Biochemist: The target is a carrier domain-containing protein from Streptomyces: MFNGAANEAFSDVDGISRVIGAEMGDILSRVPLTPDEDFAASGGDSLRAVDLINRLVDRWHPVEGDAAERLRAALVTAVFDQATPGHLAAVVVAESRPPAT

The starting nanobody, numbered sequentially along its chain, is: QVQLVESGGGLVQAGGSLRLSCAASGRTDSINAMGWFRQAPGKEREFVAVVDVPTGSTDYAHSVKGRFTISRDNAKNTVYLQMNSLKPEDTAVYYCAVLPTEGGRLRSGYWGQGTQVTVSS

This is the structural model for those sequences.
Amino acid sequence: MFNGAANEAFSDVDGISRVIGAEMGDILSRVPLTPDEDFAASGGDSLRAVDLINRLVDRWHPVEGDAAERLRAALVTAVFDQATPGHLAAVVVAESRPPAT
Amino acid sequence: QVQLVESGGGLVQAGGSLRLSCAASGRTDSINAMGWFRQAPGKEREFVAVVDVPTGSTDYAHSVKGRFTISRDNAKNTVYLQMNSLKPEDTAVYYCAVLPTEGGRLRSGYWGQGTQVTVSS
Repeated sequence: MFNGAANEAFSDVDGISRVIGAEMGDILSRVPLTPDEDFAASGGDSLRAVDLINRLVDRWHPVEGDAAERLRAALVTAVFDQATPGHLAAVVVAESRPPAT
Repeated sequence: QVQLVESGGGLVQAGGSLRLSCAASGRTDSINAMGWFRQAPGKEREFVAVVDVPTGSTDYAHSVKGRFTISRDNAKNTVYLQMNSLKPEDTAVYYCAVLPTEGGRLRSGYWGQGTQVTVSS
């Protein structure tokens, strides 16, 4: 039964995490990473991190502009901090919200 | 393991310049990326600049492009941030970060302790 009435924020994060884990897996030629598996520790390098970031920006902000720039910058920061599907998913959700005026 | 020491912060008048340094020590032969980030009081840490070691490619936050330059000294495993035309809005603690490779795997979470930059009007 699709009663996934989890509010959009929770559903978006879980779904986004699965997508990111799949993108990471595709780049690393393995099965999708779980939300807690670190891309870097799983064999990612700086070039693969750039590839990952480009894929994610293209997916969620494919039109050039301030929103794409903010997402890219936030993803770069996240890779230096903790490059897991769960963490990057939270970054994507946060950068998808309209900025407070 | 890798240790990072930032230096070069201080108090400067608006319009002035500072040069930050981040010296990496320990098992530094495998550093694949180096970057600068900053955190102003009450704000989240934000990306400033990054250099990809294998290619030498650089990237910058939009707010600093044209004013700040990241560079590195290959021989010393040191990354620099030249900050020109400083504004009060650049006031923050500046952090260095690196992405080393350990045992063939890239590792995250390597941050310096930070250096304070204060730009007075």

Structural biologist: All the structures and outcomes here come from computation, and none has been measured in the laboratory.

Biochemist: The first trial makes Arg105Ile, Leu106Lys and Gly109Tyr in the binder's CDR3. What happens?

Structural biologist: The predicted effect is negative. The original residues hydrogen-bond to the target's backbone: Arg105 at Ala41, Leu106 at Ala40 and Ala41, and Gly109 at Phe80. The pose shifts and none of the new residues keeps a stable contact, so the starting design remains the current lead.

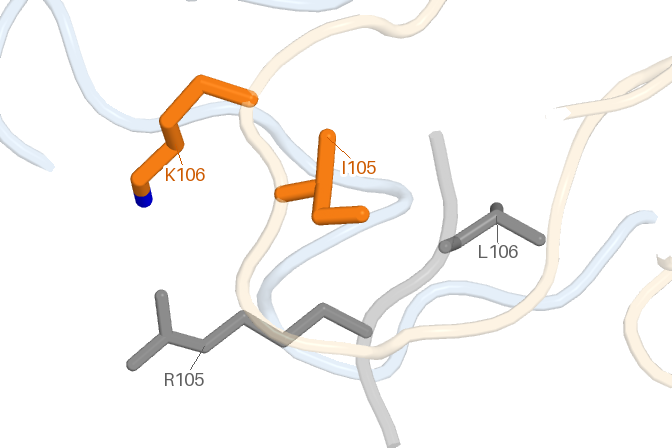
Leu106Lys and Arg105Ile, with no target residue near enough to draw; close-ups show old side chains gray, new ones orange and target residues blue. Only one of the repeated predictions is pictured each time, with dashes for its possible hydrogen bonds; some don't hold up in repeat predictions, and the text doesn't count them.

Biochemist: What about Asp52Val in CDR2 with Leu99Ile in CDR3?

Structural biologist: Their predicted effect is negative. Valine cannot make Asp52's hydrogen bond to target Ser46, and in a different pose it lies against target Ala73 and Val76. Ile99 keeps leucine's contact with target Phe80 but loses Val79. Either loss could matter.

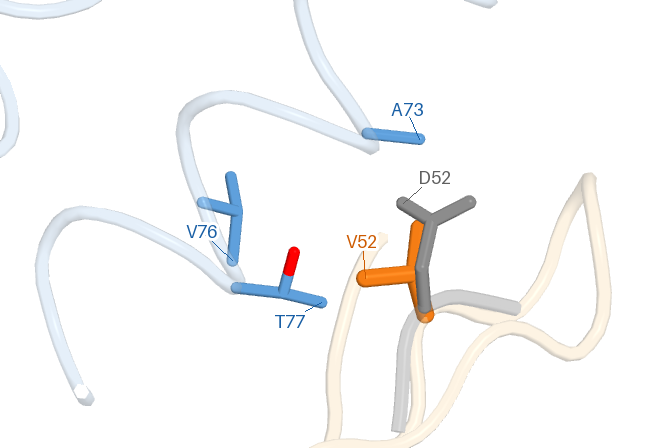
Asp52Val with target Ala73, Val76 and Thr77.

Biochemist: And Leu99Phe, Leu106Tyr and Ser108Phe, all in CDR3?

Structural biologist: The predicted effect is strongly negative, and no reliable pose emerges. In the current lead, Leu99 rests on target Val79 and Phe80, Leu106 on Ala40, Gly44 and Asp45, and Ser108 grazes the surface nearby. Three aromatic rings may be too bulky here.

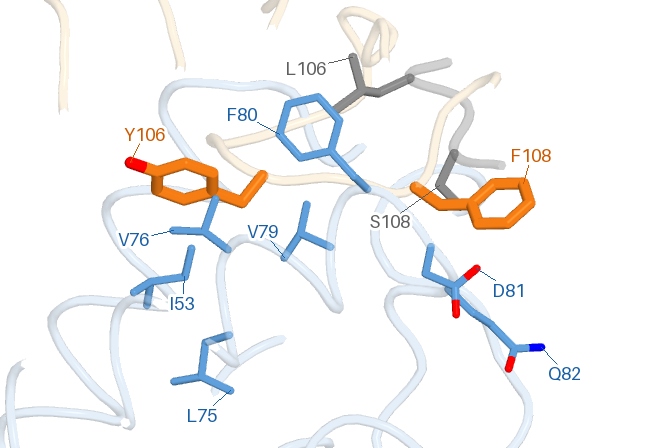
Leu106Tyr and Ser108Phe overlaid on the earlier pose, near target Val76, Val79, Phe80 and Asp81.

Biochemist: Next come Val50Tyr in CDR2, and Leu106Pro and Ser108Gly in CDR3.

Structural biologist: Together they have a positive predicted effect, and this becomes the current lead. Valine reaches only target Phe80, whereas Tyr50 also covers Val76, plausibly filling out a hydrophobic patch. Pro106 gives up leucine's contacts, and Gly108 just brushes target Asp81. Elsewhere, binder Asn32 settles against target Asp45 and Ser46, and binder Arg105 forms a salt bridge with Asp38. No single replacement can take the credit.

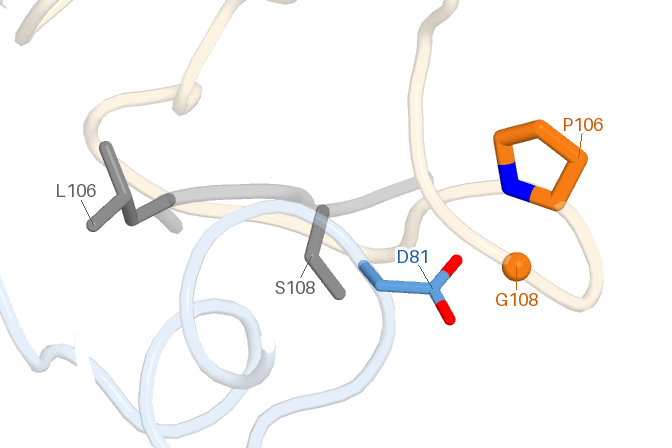
Leu106Pro and Ser108Gly with target Asp81.

Biochemist: How do Met34Val in CDR1 and Val98Gln and Gly108His in CDR3 fare?

Structural biologist: The predicted effect comes out negative. Before and after, positions 34 and 98 only skim target Phe80, and 108 skims Asp81. Yet binder Tyr50 loses target Val76 and the Arg105 salt bridge disappears, which suggests an indirect change in how the loops sit.

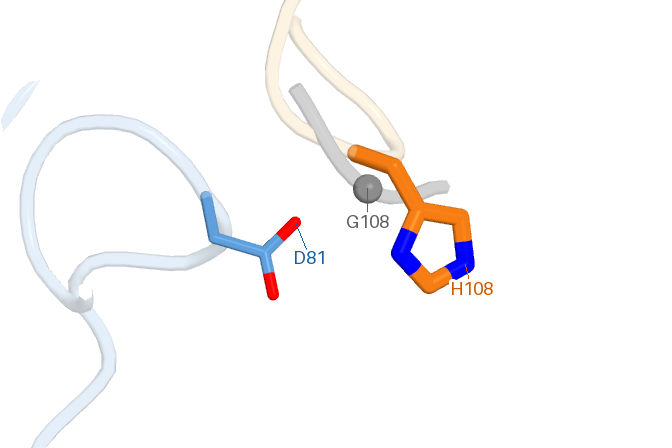
Gly108His with target Asp81.

Biochemist: What follows from Asn32Leu and Gly35Leu in CDR1, plus Gly108Arg?

Structural biologist: A large negative predicted effect, with no dependable pose. Leucine lacks the amide that lets Asn32 hydrogen-bond to target Ser46. The two glycines lie at the fringes of target Phe80 and Asp81, where larger residues may not fit.

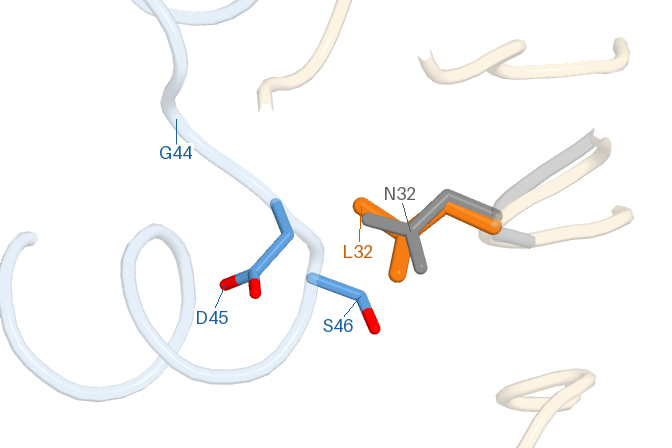
Asn32Leu overlaid on the earlier pose, with target Gly44, Asp45 and Ser46.

Biochemist: Then Ala97Asp and Val98Tyr, at the base of CDR3?

Structural biologist: For that pair, the predicted effect is negative. Asp97 still meets target Phe80, but puts a carboxylate against a hydrophobic ring, probably a poor match. Tyr98, like valine, hardly reaches it. Binder Ala33 and Trp111 both lose Phe80, and the Arg105 salt bridge goes.

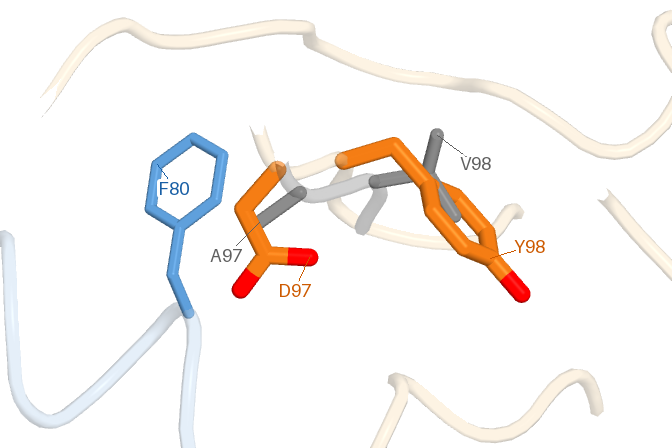
Ala97Asp and Val98Tyr with target Phe80.

Biochemist: Suppose we take Asn32Lys, Gly35Ile and Gly109Tyr.

Structural biologist: The predicted effect is sharply negative, and the binder cannot be placed with confidence. In the current lead, Asn32 bonds to target Ser46, Gly35 borders Phe80, and Gly109 pairs its backbone with that of Asp81. Added bulk might disrupt that close approach.

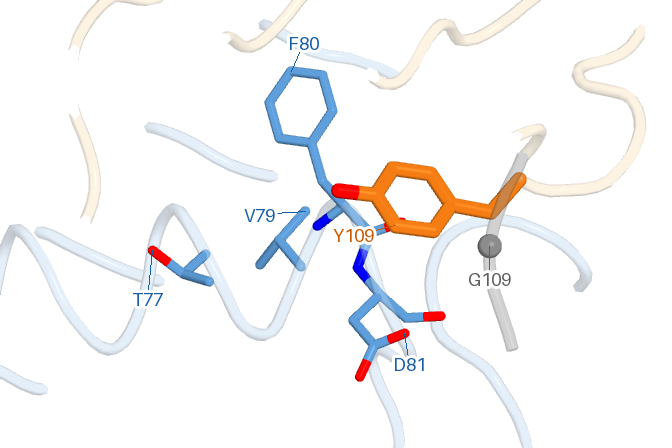
Gly109Tyr overlaid on the earlier pose, with target Thr77, Val79, Phe80 and Asp81.

Biochemist: What does Asn32Leu do alongside Tyr50Val?

Structural biologist: The pair's predicted effect is strongly negative. Leu32 still touches target Asp45, but can bond to Ser46 only through its backbone. Val50 keeps target Phe80 and loses Val76, and the Arg105 salt bridge breaks. Both the polar and hydrophobic contacts seem to suffer.

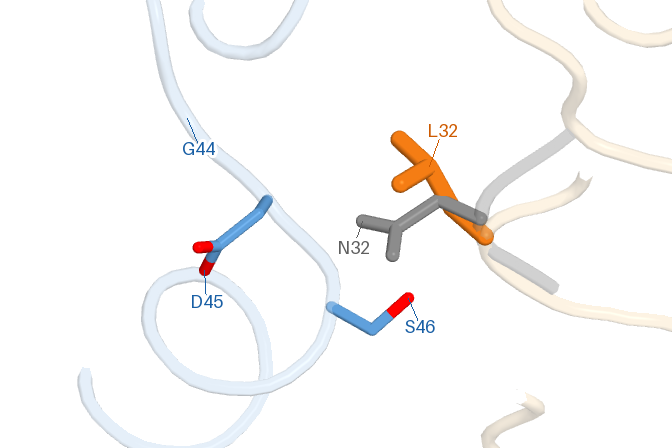
Asn32Leu with target Gly44, Asp45 and Ser46.

Biochemist: And Tyr50Val with Asp52Ser and Leu99Arg?

Structural biologist: Here the predicted effect is heavily negative, leaving no trustworthy pose. The trial removes the ring covering target Val76 and Phe80, shortens the side chain bonding to Ser46, and puts a charge where Leu99 meets Ser46, Val79 and Phe80. Burying that charge would probably be costly.

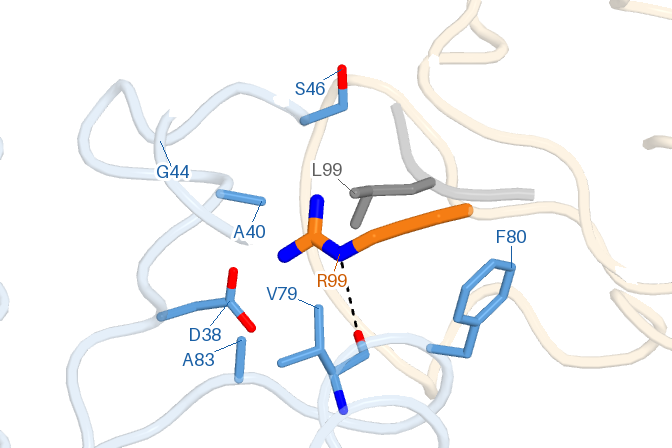
Leu99Arg with target Asp38, Ala40, Ser46, Val79 and Phe80.

Biochemist: The next trial has Leu99Ile, Pro100Ile and Pro106Leu in CDR3.

Structural biologist: Its predicted effect is also very negative, without a credible pose. Isoleucine branches nearer the backbone and may fit target Val79 and Phe80 less well than leucine. Pro100 only grazes target Ala40 and Pro106 has no lasting contact, so any contribution from them probably lies in shaping the loop.

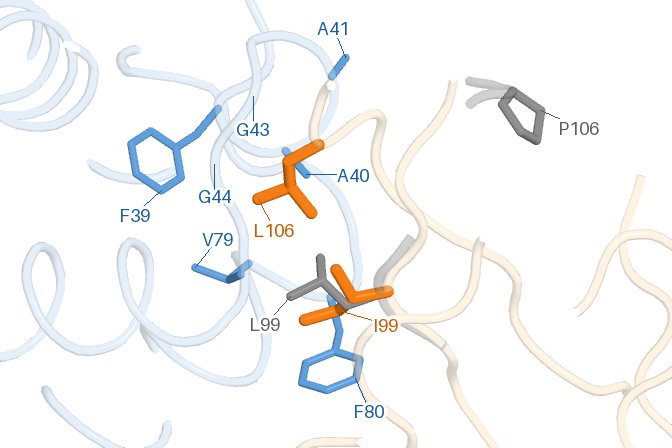
Pro106Leu and Leu99Ile overlaid on the earlier pose, with target Ala40, Ala41, Val79 and Phe80.

Biochemist: What if Pro106Leu is paired with Asn32Leu?

Structural biologist: That gives a large negative predicted effect. Leu32 lies against target Asp45 and Ser46, again without a side-chain hydrogen bond. Leu106 does not recover its original contacts, and Arg105 loses target Asp38. Every variant lacking Asn32 has fared much worse, though each has other replacements too.

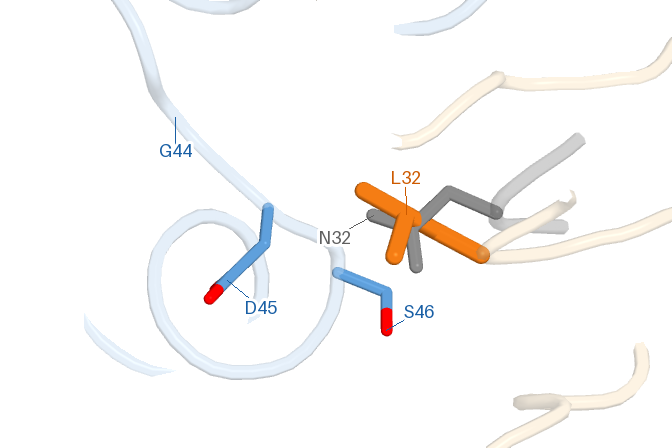
Asn32Leu beside target Gly44, Asp45 and Ser46.

Biochemist: How about Tyr50Met, Ala97Ile and Gly109Arg?

Structural biologist: The predicted effect is severely negative, and the pose is unresolved. A flexible chain replaces the ring over target Val76 and Phe80. The small residues against target Phe80 and Asp81 also grow, which may crowd that end of the helix.

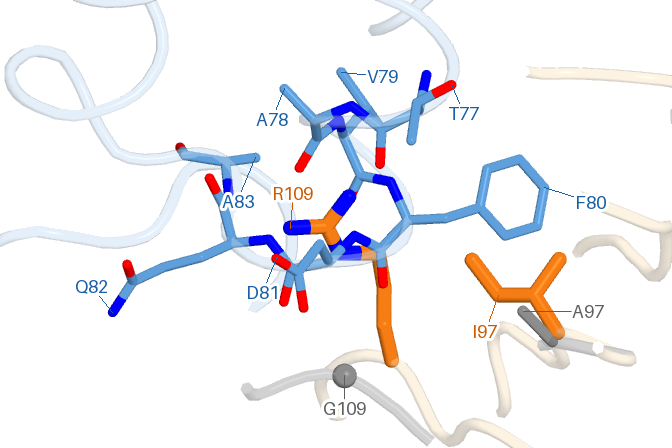
Gly109Arg and Ala97Ile overlaid on the earlier pose, with target Val79, Phe80, Asp81 and Gln82.

Biochemist: And Glu102Met with Gly104Arg, midway along CDR3?

Structural biologist: The predicted effect is essentially neutral, so the current lead stays. Met102, like glutamate, only brushes target Ala40 and Gly43, now also Ala41. Neither residue at 104 holds a contact. These positions seem peripheral enough to tolerate changes in charge.

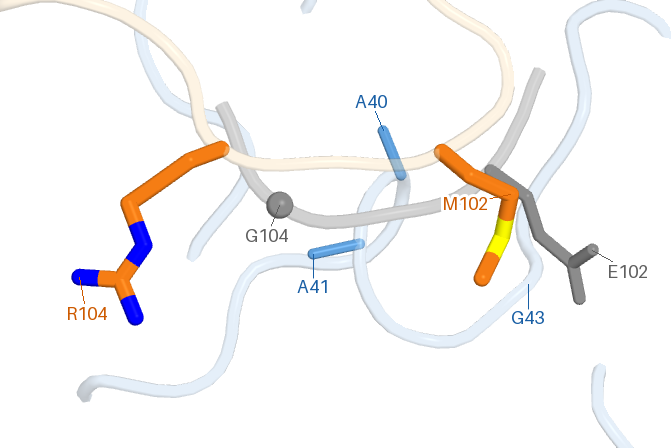
Glu102Met and Gly104Arg with target Ala40, Ala41 and Gly43.

Biochemist: What comes of Tyr50Phe and Gly103Pro?

Structural biologist: A positive predicted effect, making this the current lead. Phe50 covers target Val76 and Phe80 as tyrosine does, so the hydroxyl appears dispensable. Pro103, like glycine, just skims target Ala41 but may stiffen CDR3. New hydrogen bonds join binder Asn32 to the backbone of target Ser46, and the backbones of framework Tyr60 and His62 to target Arg72 and Glu69. Either replacement could be responsible.

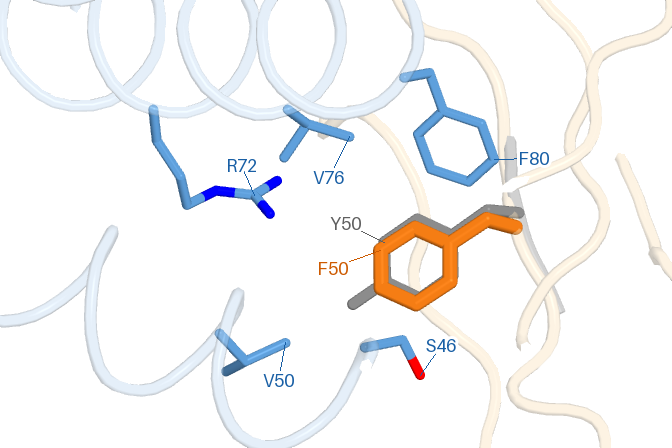
Tyr50Phe with target Ser46, Val50, Arg72, Val76 and Phe80.

Biochemist: From there, what about Ala33Arg in CDR1 and Gly104Tyr in CDR3?

Structural biologist: Their predicted effect is strongly negative, with no convincing pose. Ala33 sits directly against target Phe80, where a long, charged chain probably lacks room. Gly104 lies at the edge of target Ala41 and tolerates arginine in an earlier trial, so I suspect position 33 more.

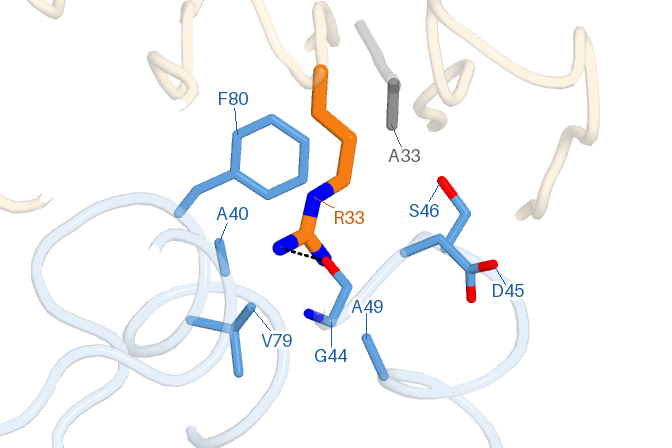
Ala33Arg with target Asp45, Ser46, Val79 and Phe80.

Biochemist: And Ala97Leu, Arg105Tyr and Gly108Thr?

Structural biologist: Again the predicted effect is very negative, and the placement is uncertain. In the current lead, Ala97 and Gly108 only graze target Phe80 and Asp81, and Arg105 no longer has a steady partner. Those contacts don't explain the result, though crowding is possible.

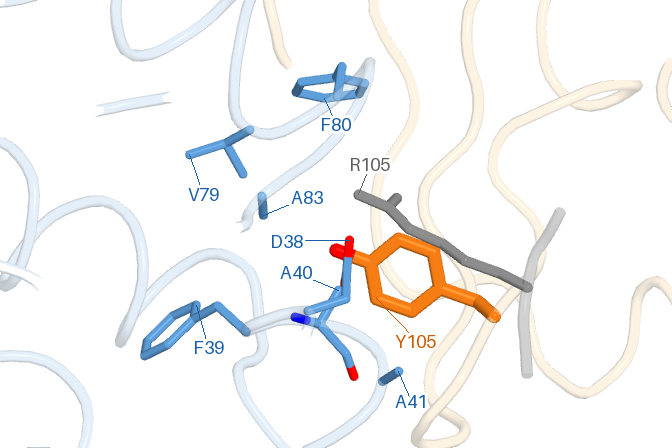
Arg105Tyr overlaid on the earlier pose, with target Asp38, Phe39, Ala40 and Ala41.

Biochemist: What about Ala97Met with Pro100Ile?

Structural biologist: The predicted effect is large and negative, with no reliable pose. Alanine and proline make only glancing contact with target Phe80 and Ala40, respectively. Methionine may overfill the space beside Phe80, or losing proline may loosen the loop.

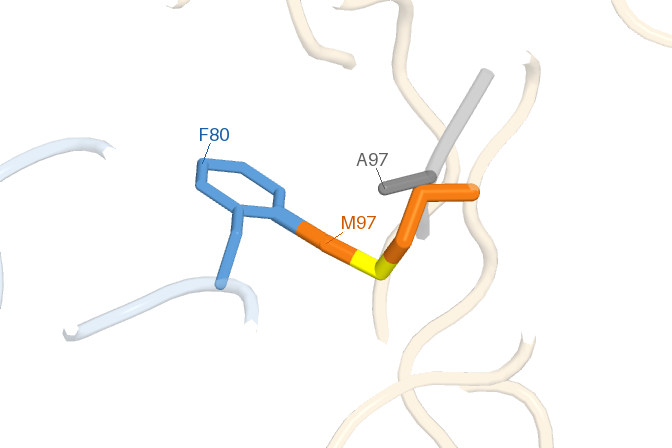
Ala97Met with target Phe80.

Biochemist: Which design is best overall?

Structural biologist: The one carrying Val50Phe, Gly103Pro, Leu106Pro and Ser108Gly. It is predicted to be far better than the start, with moderate confidence in its interface: QVQLVESGGGLVQAGGSLRLSCAASGRTDSINAMGWFRQAPGKEREFVAFVDVPTGSTDYAHSVKGRFTISRDNAKNTVYLQMNSLKPEDTAVYYCAVLPTEPGRPRGGYWGQGTQVTVSS

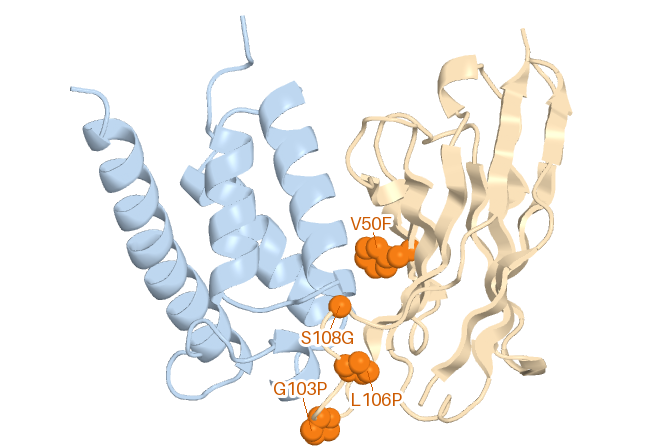
The final complex, with the target pale blue, the binder pale orange and side chains differing from the start as orange spheres.

Biochemist: So what does this target want from a binder?

Structural biologist: The predictions favor a hydrophobic cradle for target Phe80 and neighboring Val76 and Val79. The binder supplies it with an aromatic ring at 50, leucine at 99, a small alanine at 33, and framework Phe37, Phe47 and Trp111.

Around that, they favor polar partners: binder Asn32 and Asp52 for target Ser46, Asp59 for a salt bridge to Arg72, His62 for Glu69, and the Gly109 backbone for Asp81. The preferred CDR3 has prolines at 100, 103 and 106 and glycine at 108, perhaps for shape, while 102 and 104 allow some variation.

They disfavor charges beside target Phe80, loss of the side chains bonding to Ser46, and larger residues at binder positions 33, 35, 97, 108 and 109. Since every trial combines replacements, these preferences for individual positions remain inferences.